Student: How does a small protein grip a site that combines exposed strand backbone, which needs hydrogen bonds, with aromatic rings, which need cover from water? That is the problem for an 86-residue minibinder against Pseudomonas glucan 1,4-alpha-maltotetraohydrolase.

The target sequence is: MNRISYLLPLSVLLMAILPANGYAGATWTYSLPVNFRCDNGVTTMGYSVYVEGNTKELGNDKAAEAFKLTPSAYPSWTGKVTFLNLKPDDVVTWKCIIRNETNPGDVKDEGPENNVTLSFKSTPQATASF

The starting binder is: SEAFEAALREPGLGETLMEMLRQMLADAEAAGIDVDSQNPEQARIVPQINPGVSPEERELMERAWEVIKQYPLAELKRKYREAAAQ

Co-folded model of the target and the binder:
Amino acid sequence: MNRISYLLPLSVLLMAILPANGYAGATWTYSLPVNFRCDNGVTTMGYSVYVEGNTKELGNDKAAEAFKLTPSAYPSWTGKVTFLNLKPDDVVTWKCIIRNETNPGDVKDEGPENNVTLSFKSTPQATASF
Amino acid sequence: SEAFEAALREPGLGETLMEMLRQMLADAEAAGIDVDSQNPEQARIVPQINPGVSPEERELMERAWEVIKQYPLAELKRKYREAAAQ
Repeated sequence: MNRISYLLPLSVLLMAILPANGYAGATWTYSLPVNFRCDNGVTTMGYSVYVEGNTKELGNDKAAEAFKLTPSAYPSWTGKVTFLNLKPDDVVTWKCIIRNETNPGDVKDEGPENNVTLSFKSTPQATASF
Repeated sequence: SEAFEAALREPGLGETLMEMLRQMLADAEAAGIDVDSQNPEQARIVPQINPGVSPEERELMERAWEVIKQYPLAELKRKYREAAAQ
């Protein structure tokens, strides 16, 4: 949004033919990782812990499309998610869920809602517990 | 650095590389990104190439991106400044 009002008509014409945002062949976005951990994820056979949230990578708030975690030190579950088309300092909402692995509509438990702030300088550690 | 300098010398590719770097670094600065503190293995700035560019331009941009992604942003900033001063 680099709009500058000029008093001279010729200056306005010159500004109209110059690119405002630079290179027109591409736009630039960010690739921003977060490490998720859900603690106390006690599951029965056929169930796993997932992260559900308000981004495409976390299923757009749909449990069936949530990101599956790995039981790294059961009952703690971890996974790294890399977010695209978001910016540093954007806030992502998320929660831990326990969901059936083959029947995605079968959600057994949900943790509290959380926020994580995306960063270019470091990989945020997004941790919650059931 | 050999990949970067080889790309700079190739007509078409060199121009595409420099323009992509110019815009990428300008966008990072506008967003307040400190390129010197980037974690290059974990966070990146990546291009979304417009679907309407010609196949020739798309190929040049993809080849330029393959060079760019080999380096952390701080190093790209230094290489860009050095090349632009020539």

Tutor: Binder Arg44, Val46 and Gln48 pair their backbone with target Ser31, Thr29 and Thr27, while the binder's helices and loops meet target Tyr23, Trp28, Tyr30 and Phe120. All structures and outcomes here are predictions, with no experiments behind them. Each round is compared with the parent, the best design so far, and only an advantageous variant replaces it.

Student: The first round is Ala43Val, in a loop where alanine rests against target Phe120. What happens?

Tutor: It is predicted to be damaging. The variant has no reliably modelled placement on the target, so its contacts are unknown. A branched side chain may be too bulky here.

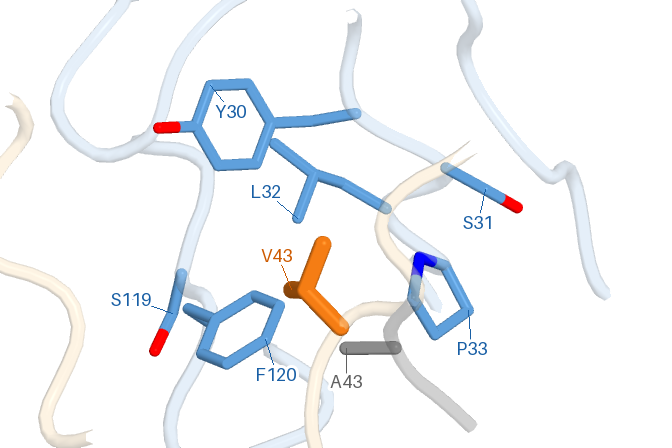
Ala43Val is overlaid on the parent's pose, with the old side chain gray, the new one orange, and target residues including Tyr30 and Phe120 blue. In every panel, a dashed line is a polar contact in that particular model; the description keeps to bonds found in a majority of the models.

Student: What about Glu57Ser, in helix 3? The glutamate hydrogen-bonds to target Tyr23.

Tutor: That is predicted to be tolerated, with little change, so the parent stays. Serine makes no lasting target contact, which suggests that the hydrogen bond contributes little.

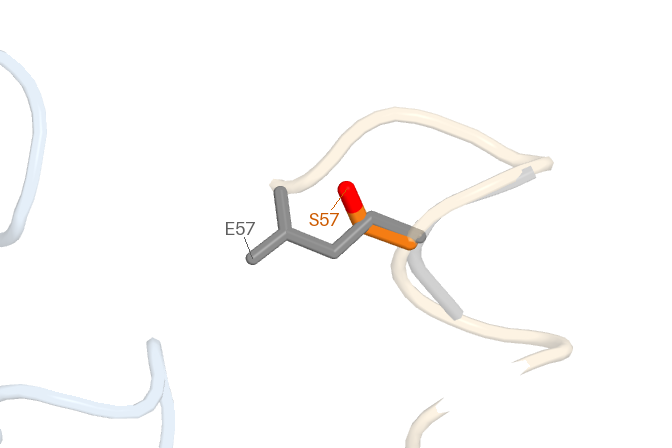
Glu57Ser is shown with the parent overlaid on the variant's pose and no target residue near enough to draw.

Student: Binder Gln23, in helix 2, touches target Tyr23 and Trp28 and hydrogen-bonds to that tyrosine's backbone. How does Gln23Ser fare?

Tutor: It is predicted to be advantageous and becomes the parent. Serine hydrogen-bonds to target Trp28, while binder Asp27 now touches that ring and hydrogen-bonds to target Tyr30. The shorter side chain probably lets the helix settle against these aromatics.

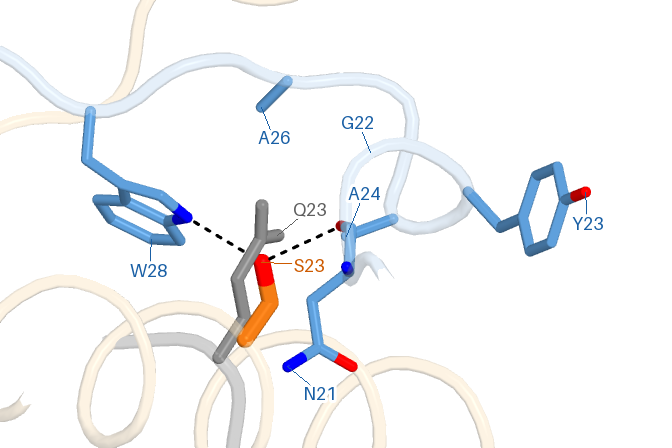
Gln23Ser is shown near target Tyr23, Ala26 and Trp28.

Student: Next come two loop mutations, Gln38Leu and Asn50His. The glutamine touches target Phe120; the asparagine lies against target Gly25 and Ala26, pairing backbones with the glycine.

Tutor: The pair is predicted to be tolerated, without gain. Leucine still meets Phe120, and histidine keeps the Gly25 bond, as expected of a main-chain interaction. Binder Asn39 loses its contacts with target Phe120, Lys121 and Ser122, at no evident net cost.

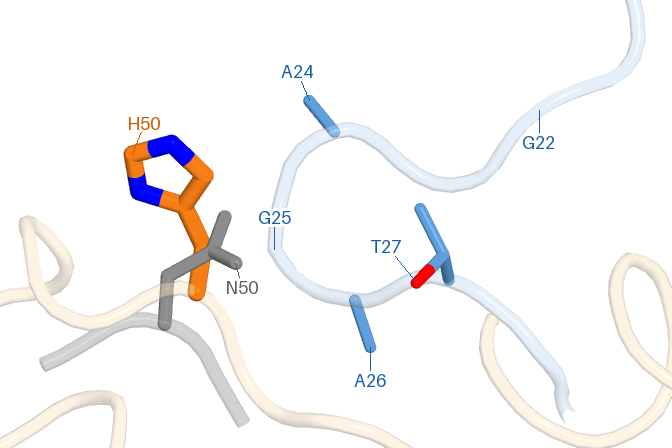
Asn50His is shown beside target Gly25 and Ala26.

Student: And Glu41Asp, where the loop glutamate hydrogen-bonds to target Thr123?

Tutor: This mutation is predicted to be advantageous and is carried forward. Aspartate keeps the charge with a shorter reach, but finds no steady partner, and binder Asn39 loses its backbone bond to target Phe120. The contacts don't explain the gain.

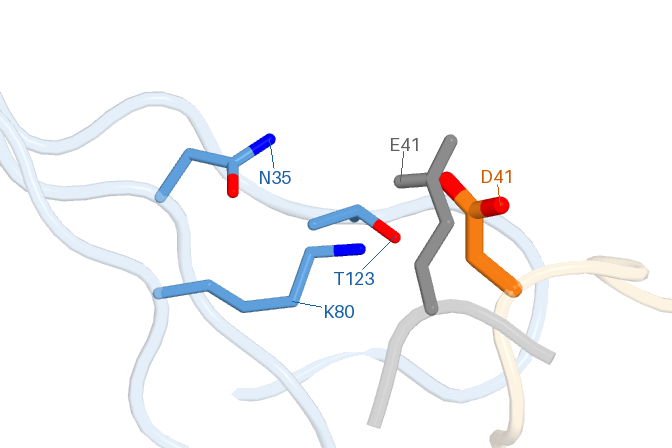
Glu41Asp is shown with target Asn35, Lys80 and Thr123.

Student: Binder Arg44 sits in the strand, its backbone paired with target Ser31. What does Arg44Phe do?

Tutor: The swap is predicted to be damaging. The backbone bond survives, and binder Glu19 gains contact with target Tyr23, so the cause is unclear. Arginine's charge or its compatibility with water may matter.

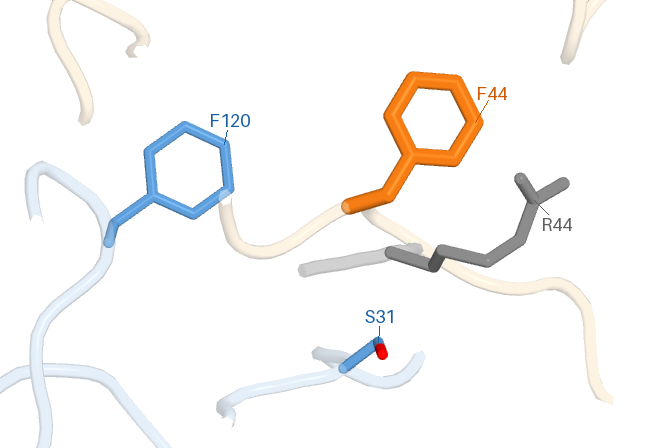
Arg44Phe is shown with target Ser31 and Phe120.

Student: What of Glu2Ala with Glu19Arg? Binder Glu2, in helix 1, has no regular target partner, and Glu19, in helix 2, only grazes target Tyr23.

Tutor: Together they are predicted to be tolerated, leaving the parent in place. Alanine makes no steady contact and arginine just brushes target Ala24. Both positions seem peripheral.

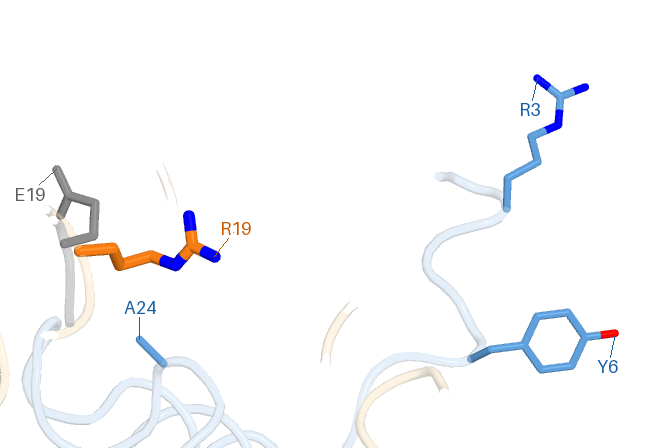
Glu19Arg is shown with target Arg3, Tyr6 and Ala24.

Student: Then Ile33Ser with Ala43Trp. The loop isoleucine nestles against target Tyr30, Pro88 and Phe120, and the alanine also meets Phe120.

Tutor: This round is predicted to be damaging. Serine retains only Phe120, tryptophan has no stable contact, and the binder shifts. Its Asp34 forms a salt bridge with target Lys121 and its Arg44 touches target Pro33. Lost hydrophobic cover, crowding, or both could be responsible.

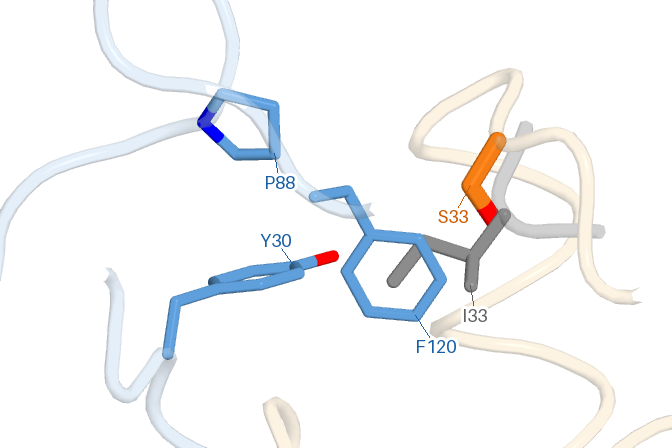
Ile33Ser is shown with target Tyr30, Pro88 and Phe120.

Student: How about Ala26Glu with Arg44His? The alanine, in helix 2, hardly reaches target Asn21, and the arginine has its backbone bond to target Ser31.

Tutor: They are predicted to be damaging. Both contacts persist, and binder Glu19 gains target Tyr23. Given Arg44Phe, losing arginine is a plausible cause, though this round cannot separate the two mutations.

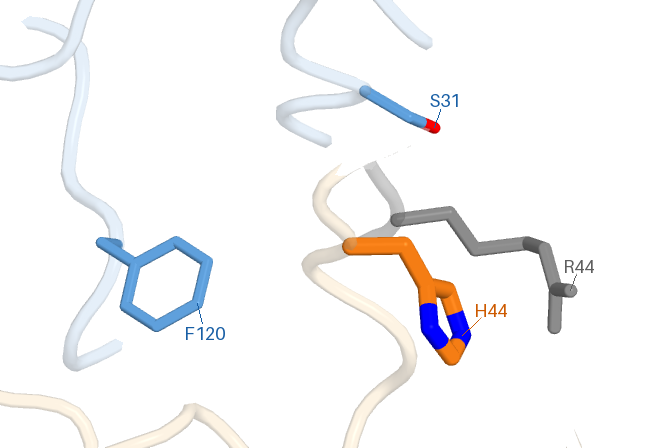
Arg44His is shown near target Ser31 and Phe120.

Student: In helix 2, binder Met24 and Asp27 both touch target Trp28, and the aspartate hydrogen-bonds to target Tyr30. What follows from Met24Tyr with Asp27Leu?

Tutor: The combination is predicted to be tolerated, about level with the parent, and isn't kept. Both new residues lie against Trp28, but the Tyr30 bond goes. Binder Ile33 loses target Tyr30 and Pro88, while binder Val46 gains target Ser31. New packing may offset the losses.

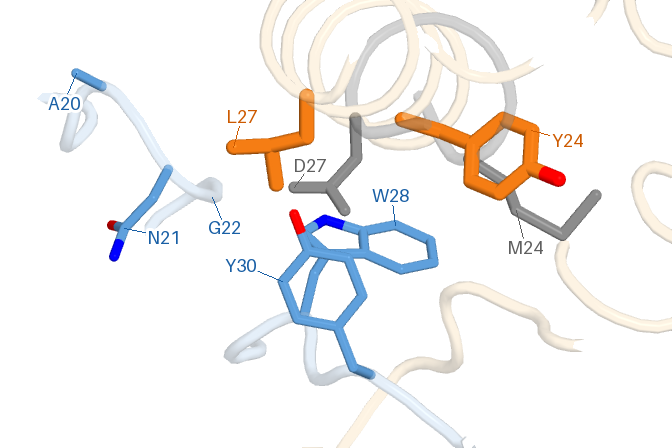
Met24Tyr and Asp27Leu are shown with target Trp28 and Tyr30.

Student: And Met24Ile with Ser37Asn? The methionine meets target Trp28, while the loop serine skims target Lys121.

Tutor: That pairing is predicted to be damaging. Isoleucine keeps Trp28 and asparagine rests on Lys121; binder Glu19 and Asn39 gain contacts with target Tyr23 and Phe120, respectively. However, binder Trp65 loses touch with Trp28. Isoleucine branches close to the backbone and might disturb the packing around that ring, but neither mutation is tested alone.

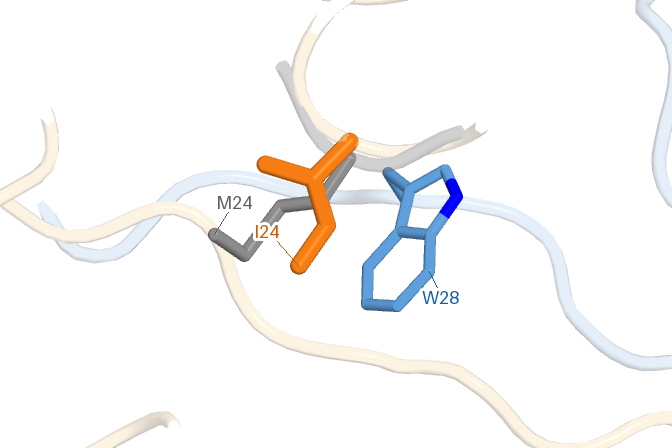
Met24Ile is shown beside target Trp28.

Student: Now Glu19Trp with Arg44Ile. In the parent, the glutamate brushes target Tyr23 and the arginine pairs with target Ser31.

Tutor: The result is predicted to be damaging, although tryptophan lies against target Arg3 and Tyr23 and isoleucine preserves the backbone bond. Isoleucine generally suits strands, so if losing arginine is the cause, strand preference is probably not the issue.

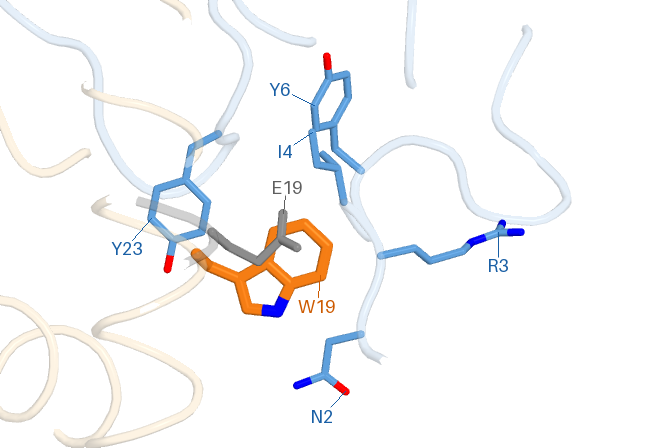
Glu19Trp is shown with target Arg3, Tyr6 and Tyr23.

Student: What about Ile33Leu alone, at the loop position touching target Tyr30, Pro88 and Phe120?

Tutor: Even this conservative change is predicted to be damaging. Leucine keeps all three partners, and binder Ser37, Asn39 and Val46 gain contacts, so no missing interaction accounts for it. Perhaps isoleucine's shape fits the patch, or supports the loop, better.

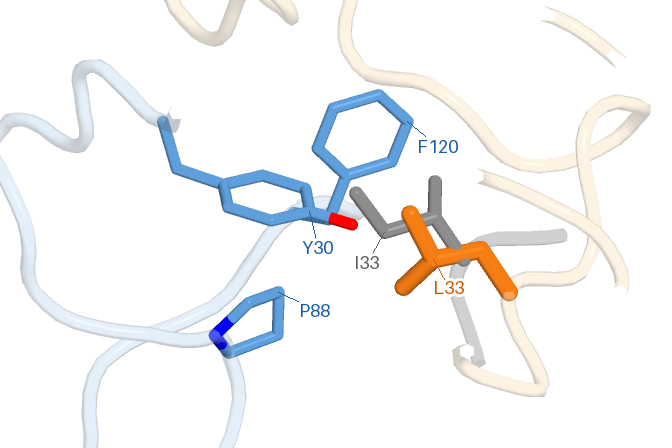
Ile33Leu is shown against target Tyr30, Pro88 and Phe120.

Student: Arg44Gly removes the side chain from the residue paired with target Ser31. How does that fare?

Tutor: It is predicted to be damaging. The backbone bond remains, and new contacts include a salt bridge from binder Asp27 to target Lys87, but binder Ile33 loses target Pro88. Glycine may loosen the strand. Yet phenylalanine, histidine and isoleucine also appear in poorer variants, which suggests that arginine supplies something the contacts miss, possibly charge.

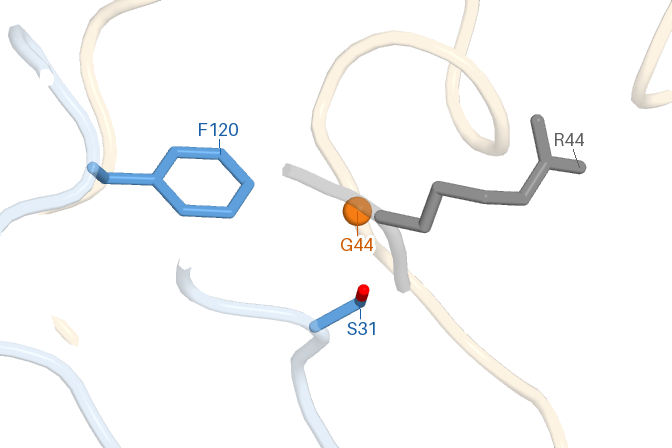
Arg44Gly is shown with target Ser31 and Phe120.

Student: Next is Gln42Asn with Met61Phe. The loop glutamine scarcely meets target Ser31, and the methionine, in helix 3, covers target Gly25 and Ala26.

Tutor: These are predicted to be advantageous, and both enter the parent. Asparagine makes a backbone hydrogen bond to target Ser31 and also bonds to target Thr82, while phenylalanine meets target Tyr23. Binder Glu19, Ser37 and Asn39 gain contacts too. The benefit could come from polar bonding, aromatic packing or both.

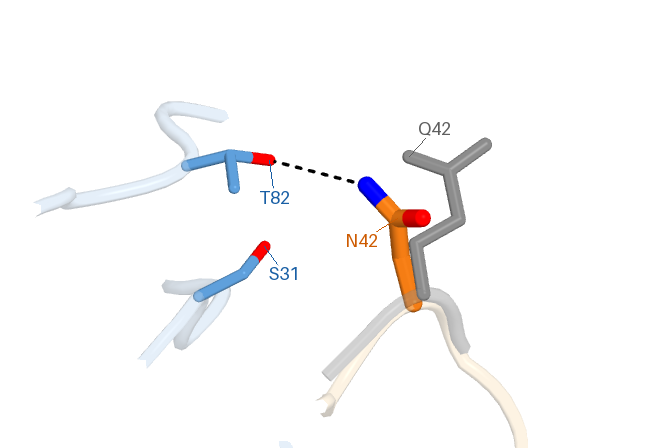
Gln42Asn is shown with target Ser31 and Thr82.

Student: Asn42Gln then restores glutamine where asparagine bonds to target Ser31 and Thr82. It comes with Ile45Pro, in the strand, where isoleucine touches target Trp28, Tyr30 and Phe120. What happens?

Tutor: The pair is predicted to be advantageous by a large margin and becomes the parent. Glutamine only grazes target Ser31, Leu32 and Pro33, while proline keeps Trp28 and Tyr30. Binder Ser37, Gln38 and Asn39 lose contacts, but helix 2 engages target Tyr30 further, through backbone hydrogen bonds from binder Asp27 and Ala28 and packing from Ala31.

Proline lacks an amide hydrogen and often disrupts strands, but here its neighbours do the pairing. Its compact ring may stiffen the strand and leave room for the helix, although no variant isolates its effect.

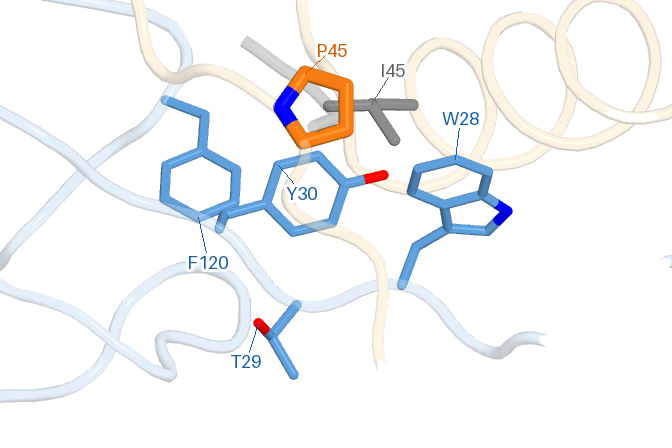
Ile45Pro is shown with target Trp28, Thr29, Tyr30 and Phe120.

Student: Which design comes out best overall?

Tutor: That one, which carries Gln23Ser, Glu41Asp, Ile45Pro and Met61Phe and is predicted to be far better than the start. In its confidently modelled interface, binder Asp41 now forms a salt bridge with target Lys80, and binder Phe61 rests on target Gly25.

Its sequence is: SEAFEAALREPGLGETLMEMLRSMLADAEAAGIDVDSQNPDQARPVPQINPGVSPEERELFERAWEVIKQYPLAELKRKYREAAAQ

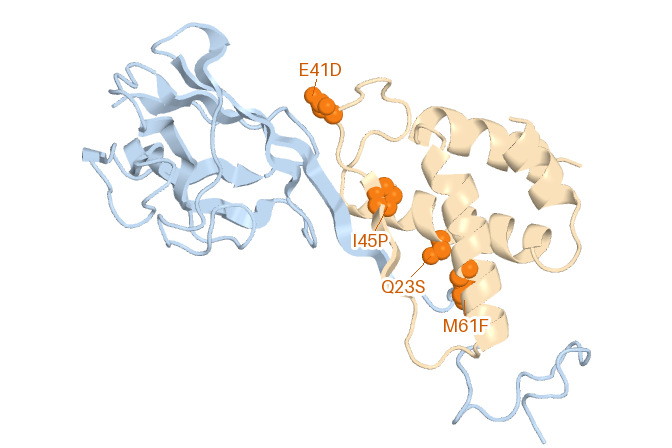
The whole final complex is shown with the target pale blue, the binder pale orange, and side chains that differ from the start as orange spheres.

Student: So what does this target want from a binder?

Tutor: The predictions favor a strand whose positions 44, 46 and 48 pair with target Ser31, Thr29 and Thr27, with close cover for the nearby aromatics. Binder Met20, Met24, Pro47 and Trp65 give target Trp28 a hydrophobic surround, and a small polar Ser23 hydrogen-bonds to it. Binder Ala31 and Ile33 cover target Tyr30 and Phe120, with a small Ala43 beside the latter.

They also favor the shorter acid at binder position 41 and arginine at 44. Proline at 45 and phenylalanine at 61 belong to the best design, though each is supported only by a paired change. They argue against adding bulk at 43, replacing Arg44, or reshaping Ile33, even when the variant appears to gain contacts.